Scientist: The target is bacterial D-tyrosyl-tRNA(Tyr) deacylase: MISHVVMWKLKNISEGDEVVRRLKNLEGKIPGLISIEAGADTNRSDAAWDVVLISTHESKDALDSYQVHPDHMEVKKFIGSVAAERAVVDFSGS

The starting binder is a nanobody, numbered sequentially along its chain: QVQLQESGGGLVQAGGSLRLSCAASRSDDYEIYRNWYRQPPGMQRELVATIPKLGIANYADSVKGRFTISRDRARNTVYLQMNSLKPEDTGVYYCNAFDEEEGTGPVYDYWGQGTQVTVSS

Here is the predicted structure of the unmutated complex.
């Protein structure tokens, strides 16, 4: 099981809700995607990023398939158009 | 910008083999994934095989054990070896290079024109 955690800083923070909506819309559409959660930062501390994705995948192979799934590629294209920075951590859980 | 060109499609009898090639116009060192998709008649395009820049190849369940994706970096070419072909493997096969590199700006997504594979019973 692989946990996939991605954070973004957006060019315009007003785009955050649309990013979250598009990420959540992937639920149930991609083989090997176990769970997906996304949210916009609410505390707004000085160190805050703007949006987070937390997803879990059955395996490394499942994560690779998720990355190139057509529905995910469309979401990635949208995020790329509105994001200023991206950070990612992938780790084995449970 | 990367140009991708598929070749090796054609007509083959069930149980036969084909090897598809996807030549890239330049080095794909920036491309994280090289992929094969297919579009069967009257159906949506589906992922067949992927080979990440790092890691091992993976495959759709319907082709596991029959298809092998490989990469020749010196020739900027990706291959799909298709063995034990079935009529349901019929479709247009597209190669794809997907650049999901970190940072800002557009995500680059490159597609070939497609090559027809027809498997007769």
């Amino acid at each position: 099981m692989i946990s996939h955690v991605v954070m973004w800083k957006l060019k315009n923070i007003s785009e955050g809700d649309e990013v979250v909506r598009r990420l959540k819309n992937l639920e149930g559409k991609i083989p090997g995607l176990i769970s997906i959660e996304a949210g916009a930062d609410t505390n707004r501390s000085d160190a805050a990023w703007d949006v987070v994705l937390i997803s879990t995948h059955e395996s490394k192979d499942a994560l690779d398939s998720y990355q190139v799934h057509p529905d995910h590629m469309e979401v990635k294209k949208f995020i790329g158009s509105v994001a200023a920075e991206r950070a990612v951590v992938d780790f084995s859980g449970s | 910008q990367v140009q991708l060109q598929e070749s090796g499609g054609g007509l083959v009898q069930a149980g036969g083999s084909l090897r598809l090639s996807c030549a890239a116009s330049r080095s794909d060192d920036y491309e994280i994934y090289r992929n094969w998709y297919r579009q069967p008649p009257g159906m949506q395009r589906e992922l067949v095989a992927t080979i990440p820049k790092l890691g091992i190849a993976n495959y759709a369940d319907s082709v596991k054990g029959r298809f092998t994706i490989s990469r020749d970096r010196a020739r900027n070419t990706v291959y799909l070896q298709m063995n034990s072909l079935k009529p349901e493997d019929t479709g247009v096969y597209y190669c794809n290079a997907f650049d999901e590199e970190e940072g800002t700006g557009p995500v680059y997504d490159y597609w070939g024109q497609g090559t027809q594979v027809t498997v007769s019973s």

Where is the site?

Colleague: It covers the target's helical surface from Asp64 to Ser81, a strand from Ala84 to Arg86, and loop residues Lys11 and Ala83. All structures and outcomes here are computed, so experiments might show something different.

Scientist: The starting binder has no reliable pose to read contacts from. Can a design with Pro52 to Asn in CDR2 and Val107 to Thr in CDR3 out-bind it?

Colleague: Yes, by a wide predicted margin, making it the current lead. Asn52 rests on target Val68 and Thr107 on target Gly80, though their contributions cannot be separated.

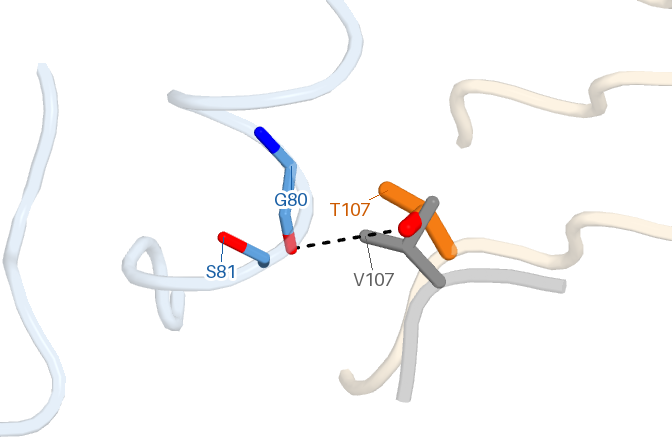
Val107 to Thr near target Gly80 and Ser81, with the old binder overlaid on the new pose, the old side chain gray, the new orange and target residues blue. These views use one predicted model apiece and draw its polar contacts as dashes; only those that persist from model to model count as bonds in the text.

Scientist: CDR2's Asn58 hydrogen-bonds to the target's Ser65 backbone and touches its Val68, His69 and Pro70. Is Asn58 to Gly likely to strengthen binding?

Colleague: Yes, likely, and it is kept. Gly58 only grazes Val68, and binder Tyr37 loses its hydrogen bond to target Glu74, so the contacts don't explain the gain.

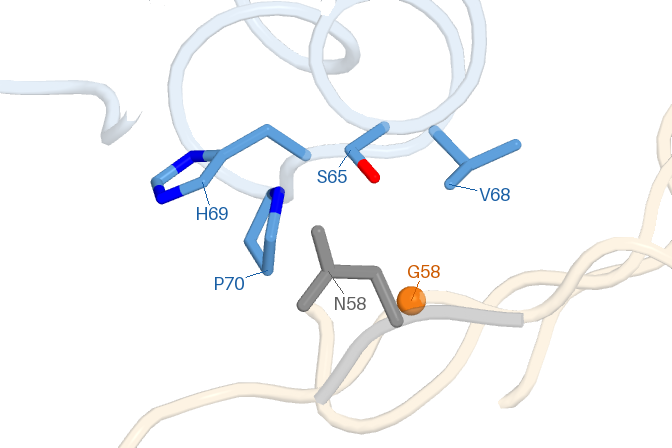
Asn58 to Gly beside target Ser65, Val68, His69 and Pro70.

Scientist: What is the expected outcome of Glu31 to Asn in CDR1, with Pro106 to Gln and Asp109 to Glu in CDR3? Only Asp109 has a steady partner, forming a salt bridge with target Lys77.

Colleague: Probably diminished binding, so the current lead stays. Glu109 keeps the bridge and Gln106 reaches target Lys11, but binder Glu100 stops packing against target Arg86. No single mutation can be blamed.

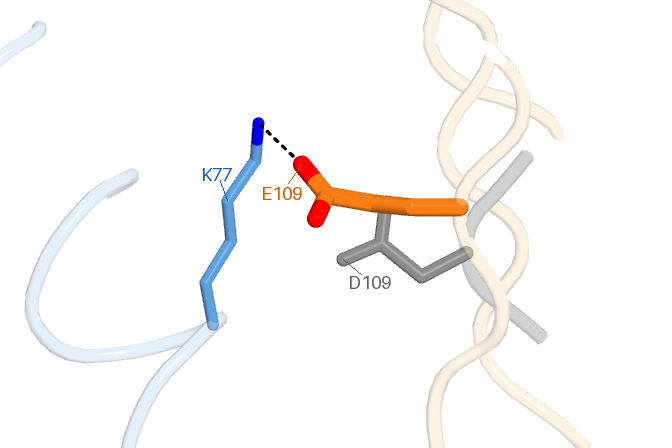
Asp109 to Glu beside target Lys77.

Scientist: In CDR3, Glu100 forms salt bridges with target Lys76 and Arg86, Tyr108 has no stable contact, and Asp109 pairs with target Lys77. Is combining Glu100 to Phe, Tyr108 to Glu and Asp109 to Glu deleterious?

Colleague: Yes, severely so in the predictions. Phe100 lies on target Gly80, giving up both bridges, while binder Thr107 leaves Gly80. The loop may be seated less well.

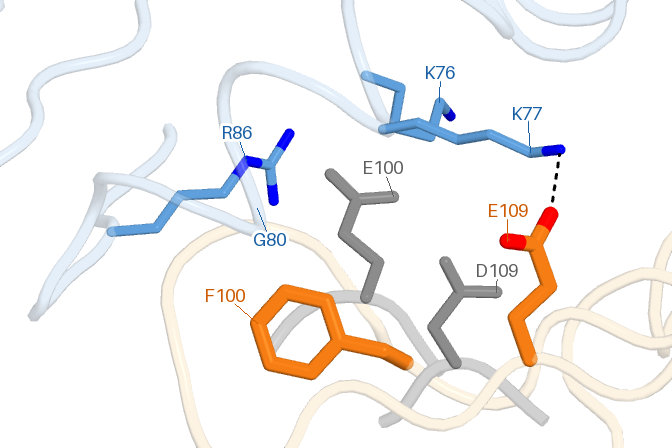
Glu100 to Phe and Asp109 to Glu with target Lys76, Lys77, Gly80 and Arg86.

Scientist: CDR3's Phe98 nestles against target Met73, Lys76 and Lys77. How should Phe98 to Met rank against the current lead?

Colleague: Below it in predicted binding. Met98 merely brushes Met73, and binder Glu100 loses its hold on target Arg86. The ring may help position the surrounding loop.

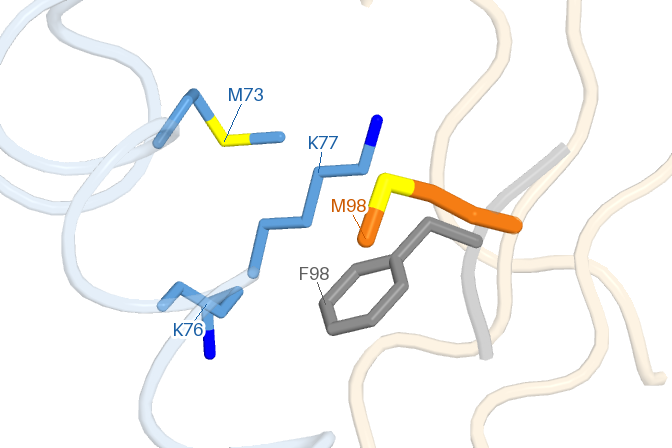
Phe98 to Met beside target Met73, Lys76 and Lys77.

Scientist: Against those same three residues, what's the effect of Phe98 to Trp?

Colleague: Negative, as modelled. Trp98 touches all three, yet the binder's Glu100 and Thr107 let go of target Arg86 and Gly80, respectively. Both lone substitutions seem to disturb other CDR3 contacts without enough compensation.

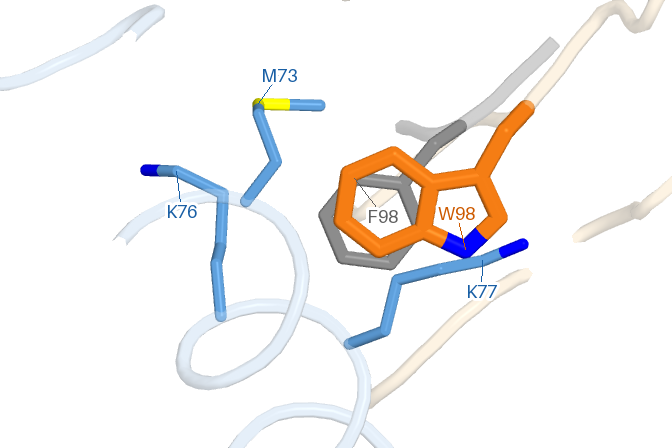
Phe98 to Trp beside target Met73, Lys76 and Lys77.

Scientist: Take Phe98 to Leu at that spot, plus Gly103 to Arg and Pro106 to Gln. CDR3's Gly103 bonds backbone to backbone with target Arg86, and Pro106 has no lasting contact. Can this design out-bind the current lead?

Colleague: Yes, it is predicted to, and all three carry forward. Leu98 makes only light contact and Glu100 again loses packing, but Arg103 keeps the backbone bond. Gln106 hydrogen-bonds to the target's Ala83 backbone, and binder Thr104 pairs backbones with target Glu85. Gripping the strand may outweigh the lost packing.

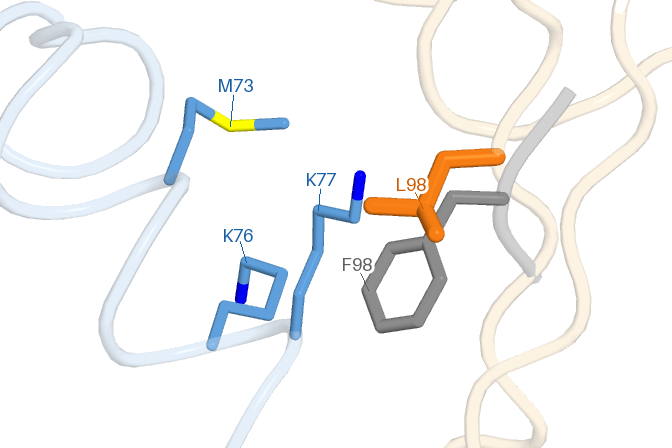
Phe98 to Leu beside target Met73, Lys76 and Lys77.

Scientist: Binder Asn52 touches target Val68, and Arg103 holds the backbone of target Arg86. Is Asn52 to Val with Arg103 to Asn likely to strengthen binding?

Colleague: No, it probably weakens it. Both contacts survive, while binder Tyr37 loses a regained bond to target Glu74. That bond has been dispensable before, so the cause is unclear.

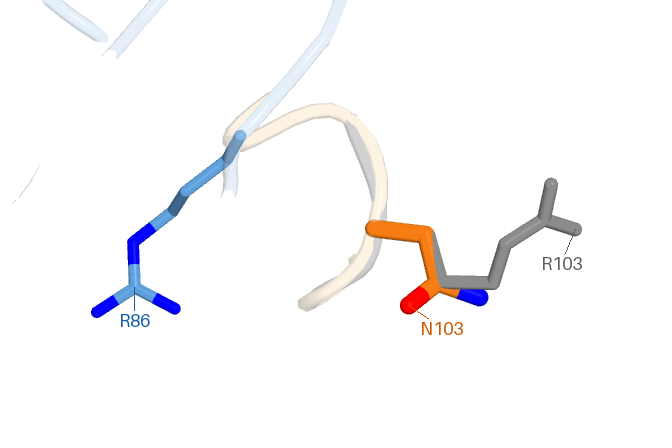
Arg103 to Asn beside target Arg86.

Scientist: In CDR1, Tyr33 lies against target Val68, Met73 and Lys76, and Asn35 grazes Met73. Binder Glu100 bridges to Lys76. What is expected from Tyr33 to Leu, Asn35 to Ile and Glu100 to Gly?

Colleague: Probably diminished binding. Leu33 keeps Val68 and Met73, and Ile35 presses on Met73, but neither Leu33 nor Gly100 reaches Lys76. Losing those two contacts may be the cost.

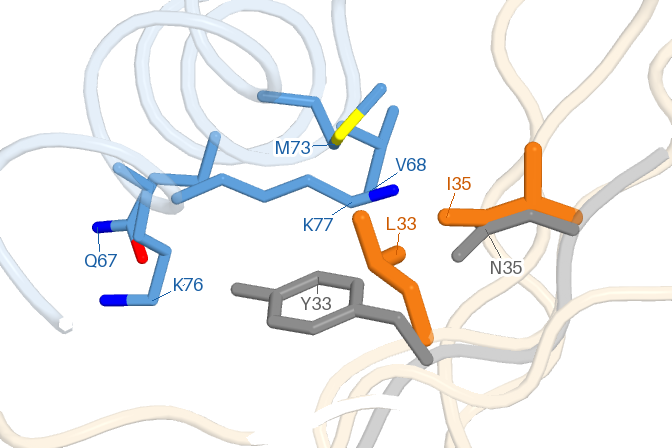
Tyr33 to Leu and Asn35 to Ile near target Val68, Met73 and Lys76.

Scientist: Is Glu100 to Phe alone deleterious, given that it removes the salt bridge to target Lys76?

Colleague: No, it is predicted to be advantageous, and it joins the current lead. Phe100 packs against target Lys76 and Arg86, whose long, positively charged side chains can suit an aromatic ring. Binder Thr107 also gains Lys76. The earlier loss involving this mutation probably reflects its companions or the different loop.

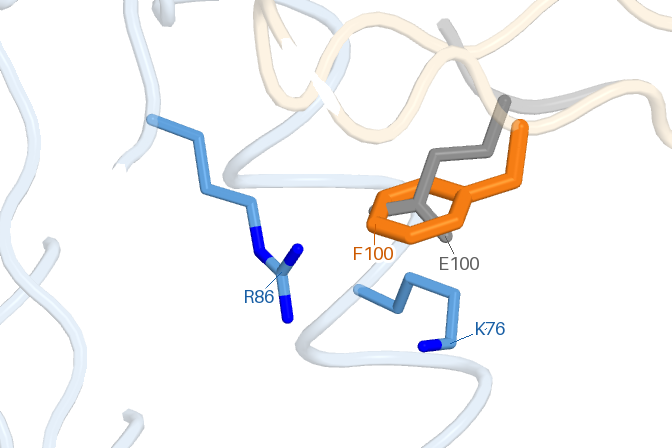
Glu100 to Phe beside target Lys76 and Arg86.

Scientist: CDR2's Ile56 touches target Asp64, Gly58 skims target Val68 and Pro70, and Phe100 covers target Lys76 and Arg86. How should Ile56 to His, Gly58 to Arg and Phe100 to Trp rank together?

Colleague: Far below the current lead in computed binding. His56 loses contact, Arg58 bridges to target Asp61, and Trp100 trades Arg86 for target Gln67. The pose shifts and binder Tyr33 leaves target Met73 and Lys76, which probably costs more than a new salt bridge repays.

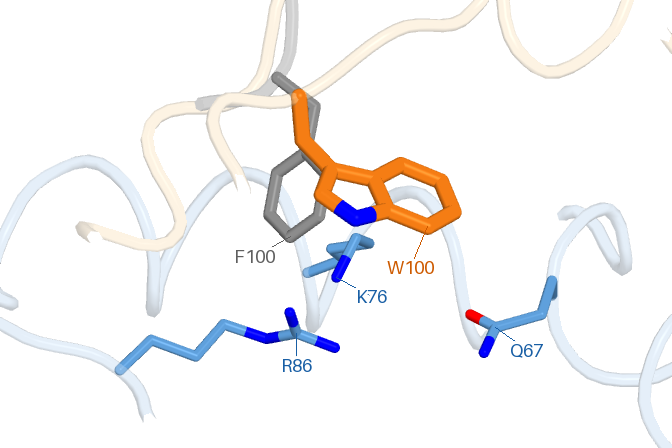
Phe100 to Trp with target Gln67, Lys76 and Arg86.

Scientist: CDR2's Ala57 just brushes target Val68. What's the effect of Ala57 to Thr?

Colleague: Neutral, by prediction, so it is not kept. Thr57 stays equally peripheral, although binder Tyr33 gains a hydrogen bond to target Lys76.

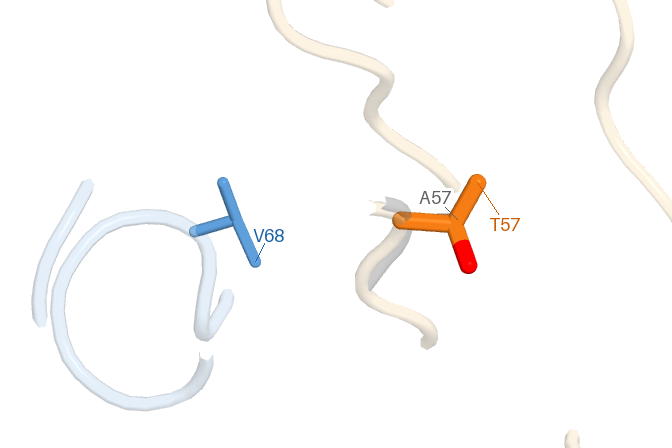
Ala57 to Thr beside target Val68.

Scientist: Can Tyr33 to Gln, Gly58 to Trp and Thr107 to Tyr together out-bind the current lead? Tyr33 spans target Val68, Met73 and Lys76, Gly58 hardly makes contact, and Thr107 meets target Lys76 and Gly80.

Colleague: No, the design is predicted to fall far short. Gln33 retains only Val68, Trp58 sits on target Pro70, and Tyr107 moves to target Lys77. Binder Leu47 also loses Met73, suggesting poorer cover of the hydrophobic patch.

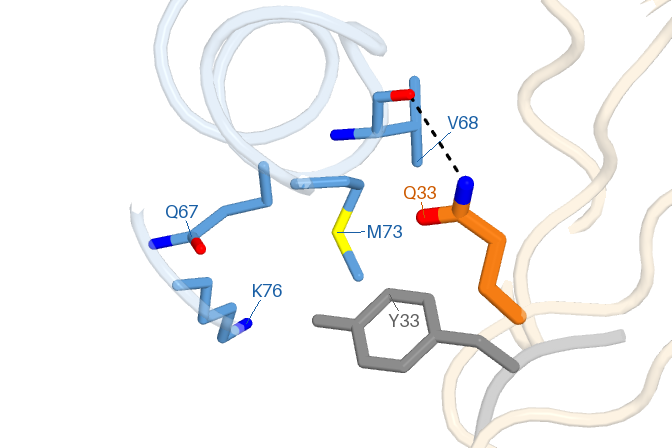
Tyr33 to Gln with target Gln67, Val68, Met73 and Lys76.

Scientist: In CDR3, Phe100 and Thr107 between them cover target Lys76, Gly80 and Arg86, while Thr104 pairs with target Glu85. Are Phe100 to Glu, Thr104 to Leu and Thr107 to Leu likely to strengthen binding?

Colleague: No, they probably weaken it greatly. Glu100 bridges to Lys76, Leu104 keeps the backbone bond, and Leu107 adds target Lys77. However, the ring is gone and binder Glu102 loses a backbone hydrogen bond with Arg86, so releasing that arginine may contribute.

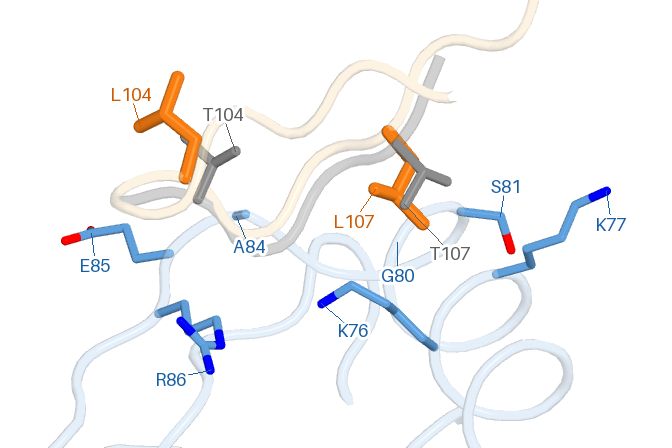
Thr107 to Leu and Thr104 to Leu near target Lys76, Lys77, Gly80 and Glu85.

Scientist: What is the expected outcome of Tyr30 to Gly, Ala57 to Thr and Asp109 to Glu? CDR1's Tyr30 has no steady partner, Ala57 grazes target Val68, and Asp109 bridges to target Lys77.

Colleague: Probably improved binding, and this becomes the current lead. Gly30 and Thr57 add no contacts, the longer Glu109 both bridges to and leans on Lys77, and binder Tyr33 hydrogen-bonds to target Lys76. The extra reach may help, but Glu109 also appears in losing designs and cannot take sole credit.

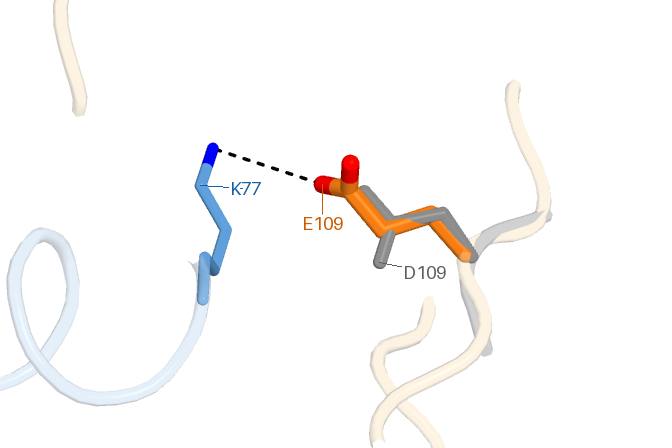
Asp109 to Glu beside target Lys77.

Scientist: Binder Tyr33 now has that hydrogen bond plus its packing on target Val68, Met73 and Lys76. Is Tyr33 to Ser deleterious?

Colleague: Yes, the predicted loss is large. Ser33 has no stable contact, and binder Leu47 loses Met73. Serine keeps a hydroxyl, but presumably cannot span the patch without the ring.

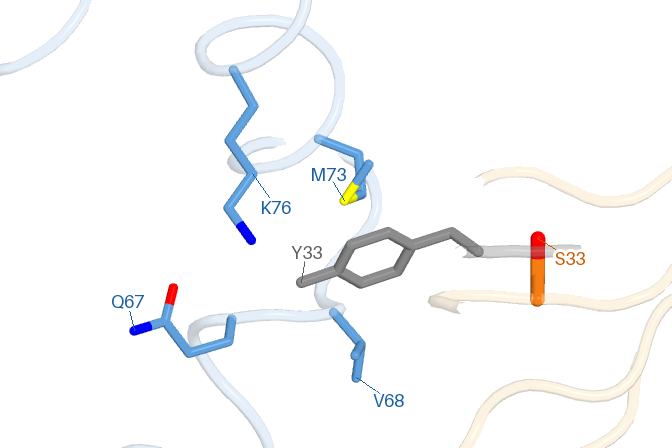
Tyr33 to Ser with target Gln67, Val68, Met73 and Lys76.

Scientist: CDR2's Tyr59 lightly touches target Pro70. How should Tyr59 to Leu rank?

Colleague: Level with the current lead in modelled binding, so Tyr59 stays. Leu59 makes the same glancing contact, suggesting that this ring adds little.

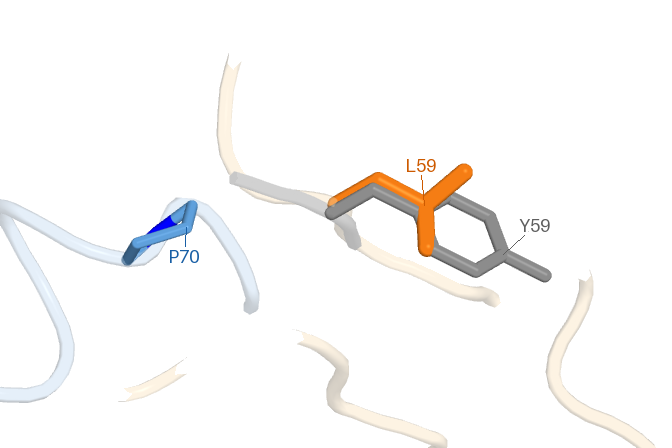
Tyr59 to Leu beside target Pro70.

Scientist: Binder Gln106 hydrogen-bonds to the backbone of target Ala83. What's the effect of Gln106 to Asn?

Colleague: Negative, as computed. Asn106 loses the bond and only skims target Lys11, Gly80, Ala83 and Ala84. With one carbon fewer, the amide probably cannot reach.

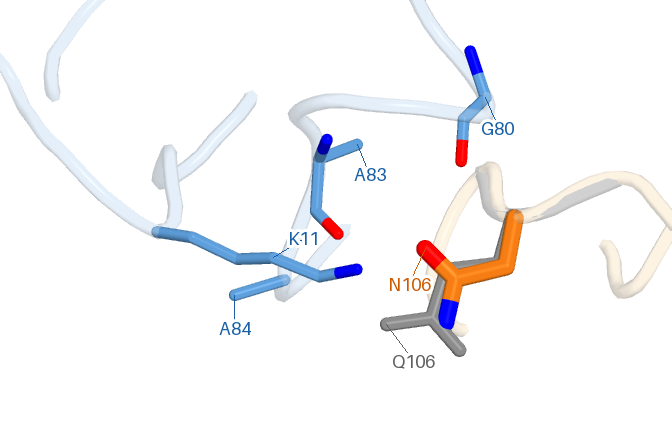
Gln106 to Asn with target Lys11, Gly80, Ala83 and Ala84.

Scientist: Binder Gly58 grazes target Val68, Phe100 lies on target Lys76 and Arg86, and Arg103 pairs with that arginine's backbone. Can Gly58 to Leu, Phe100 to Glu and Arg103 to Glu together out-bind the current lead?

Colleague: No, predicted binding falls far short. Leu58 contacts target Val68, His69 and Pro70, Glu100 bridges to both basic residues, and Glu103 keeps the backbone bond. Yet the binder's Tyr33, Tyr37 and Glu102 lose hydrogen bonds to target Lys76, Lys77 and Arg86, respectively. The new contacts may displace more useful ones.

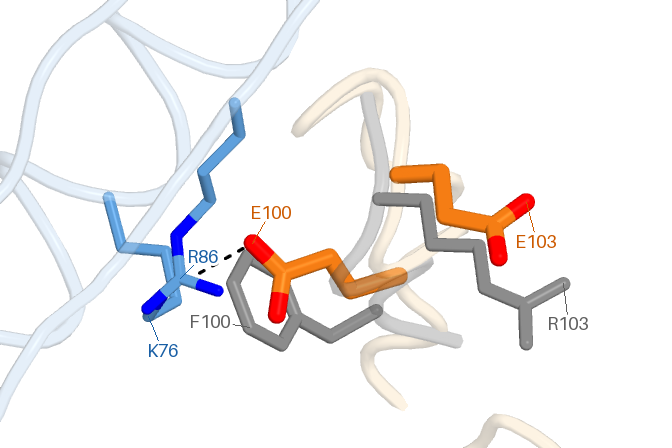
Phe100 to Glu and Arg103 to Glu beside target Lys76 and Arg86.

Scientist: Which design comes out best overall?

Colleague: The current lead, predicted to bind far better than the start: QVQLQESGGGLVQAGGSLRLSCAASRSDDGEIYRNWYRQPPGMQRELVATINKLGITGYADSVKGRFTISRDRARNTVYLQMNSLKPEDTGVYYCNALDFEERTGQTYEYWGQGTQVTVSS

Its interface is confidently modelled. It carries Tyr30 to Gly, Pro52 to Asn, Ala57 to Thr, Asn58 to Gly, Phe98 to Leu, Glu100 to Phe, Gly103 to Arg, Pro106 to Gln, Val107 to Thr and Asp109 to Glu.

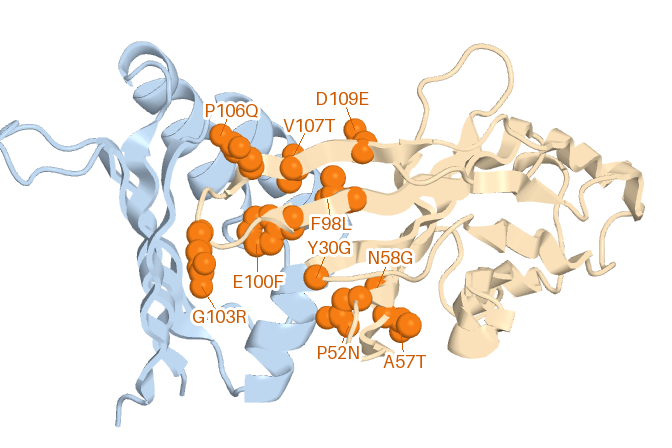
The final complex, with the target pale blue, the binder pale orange and side chains that differ from the start as orange spheres.

Scientist: So what does this target want from a binder?

Colleague: The predictions favor two aromatic rings: binder Tyr33 across target Val68, Met73 and Lys76, and binder Phe100 against target Lys76 and Arg86. Along the strand, they favor backbone bonds from binder residues 102 to 104 to target Glu85 and Arg86, with a glutamine at 106 long enough to reach target Ala83.

The favored design also has an acid at 109 for target Lys77, a compact threonine at 107 over target Gly80, and framework Leu47 on target Pro70 and Met73, though none is tested alone. Glycine is preferred at binder position 58, while 57 and 59 tolerate the changes tried.

The predictions argue against shrinking the binder's Tyr33 or Gln106 and, less certainly, against bulk at 58. They also discourage trading Phe100 for an acid just because its target neighbors are positively charged.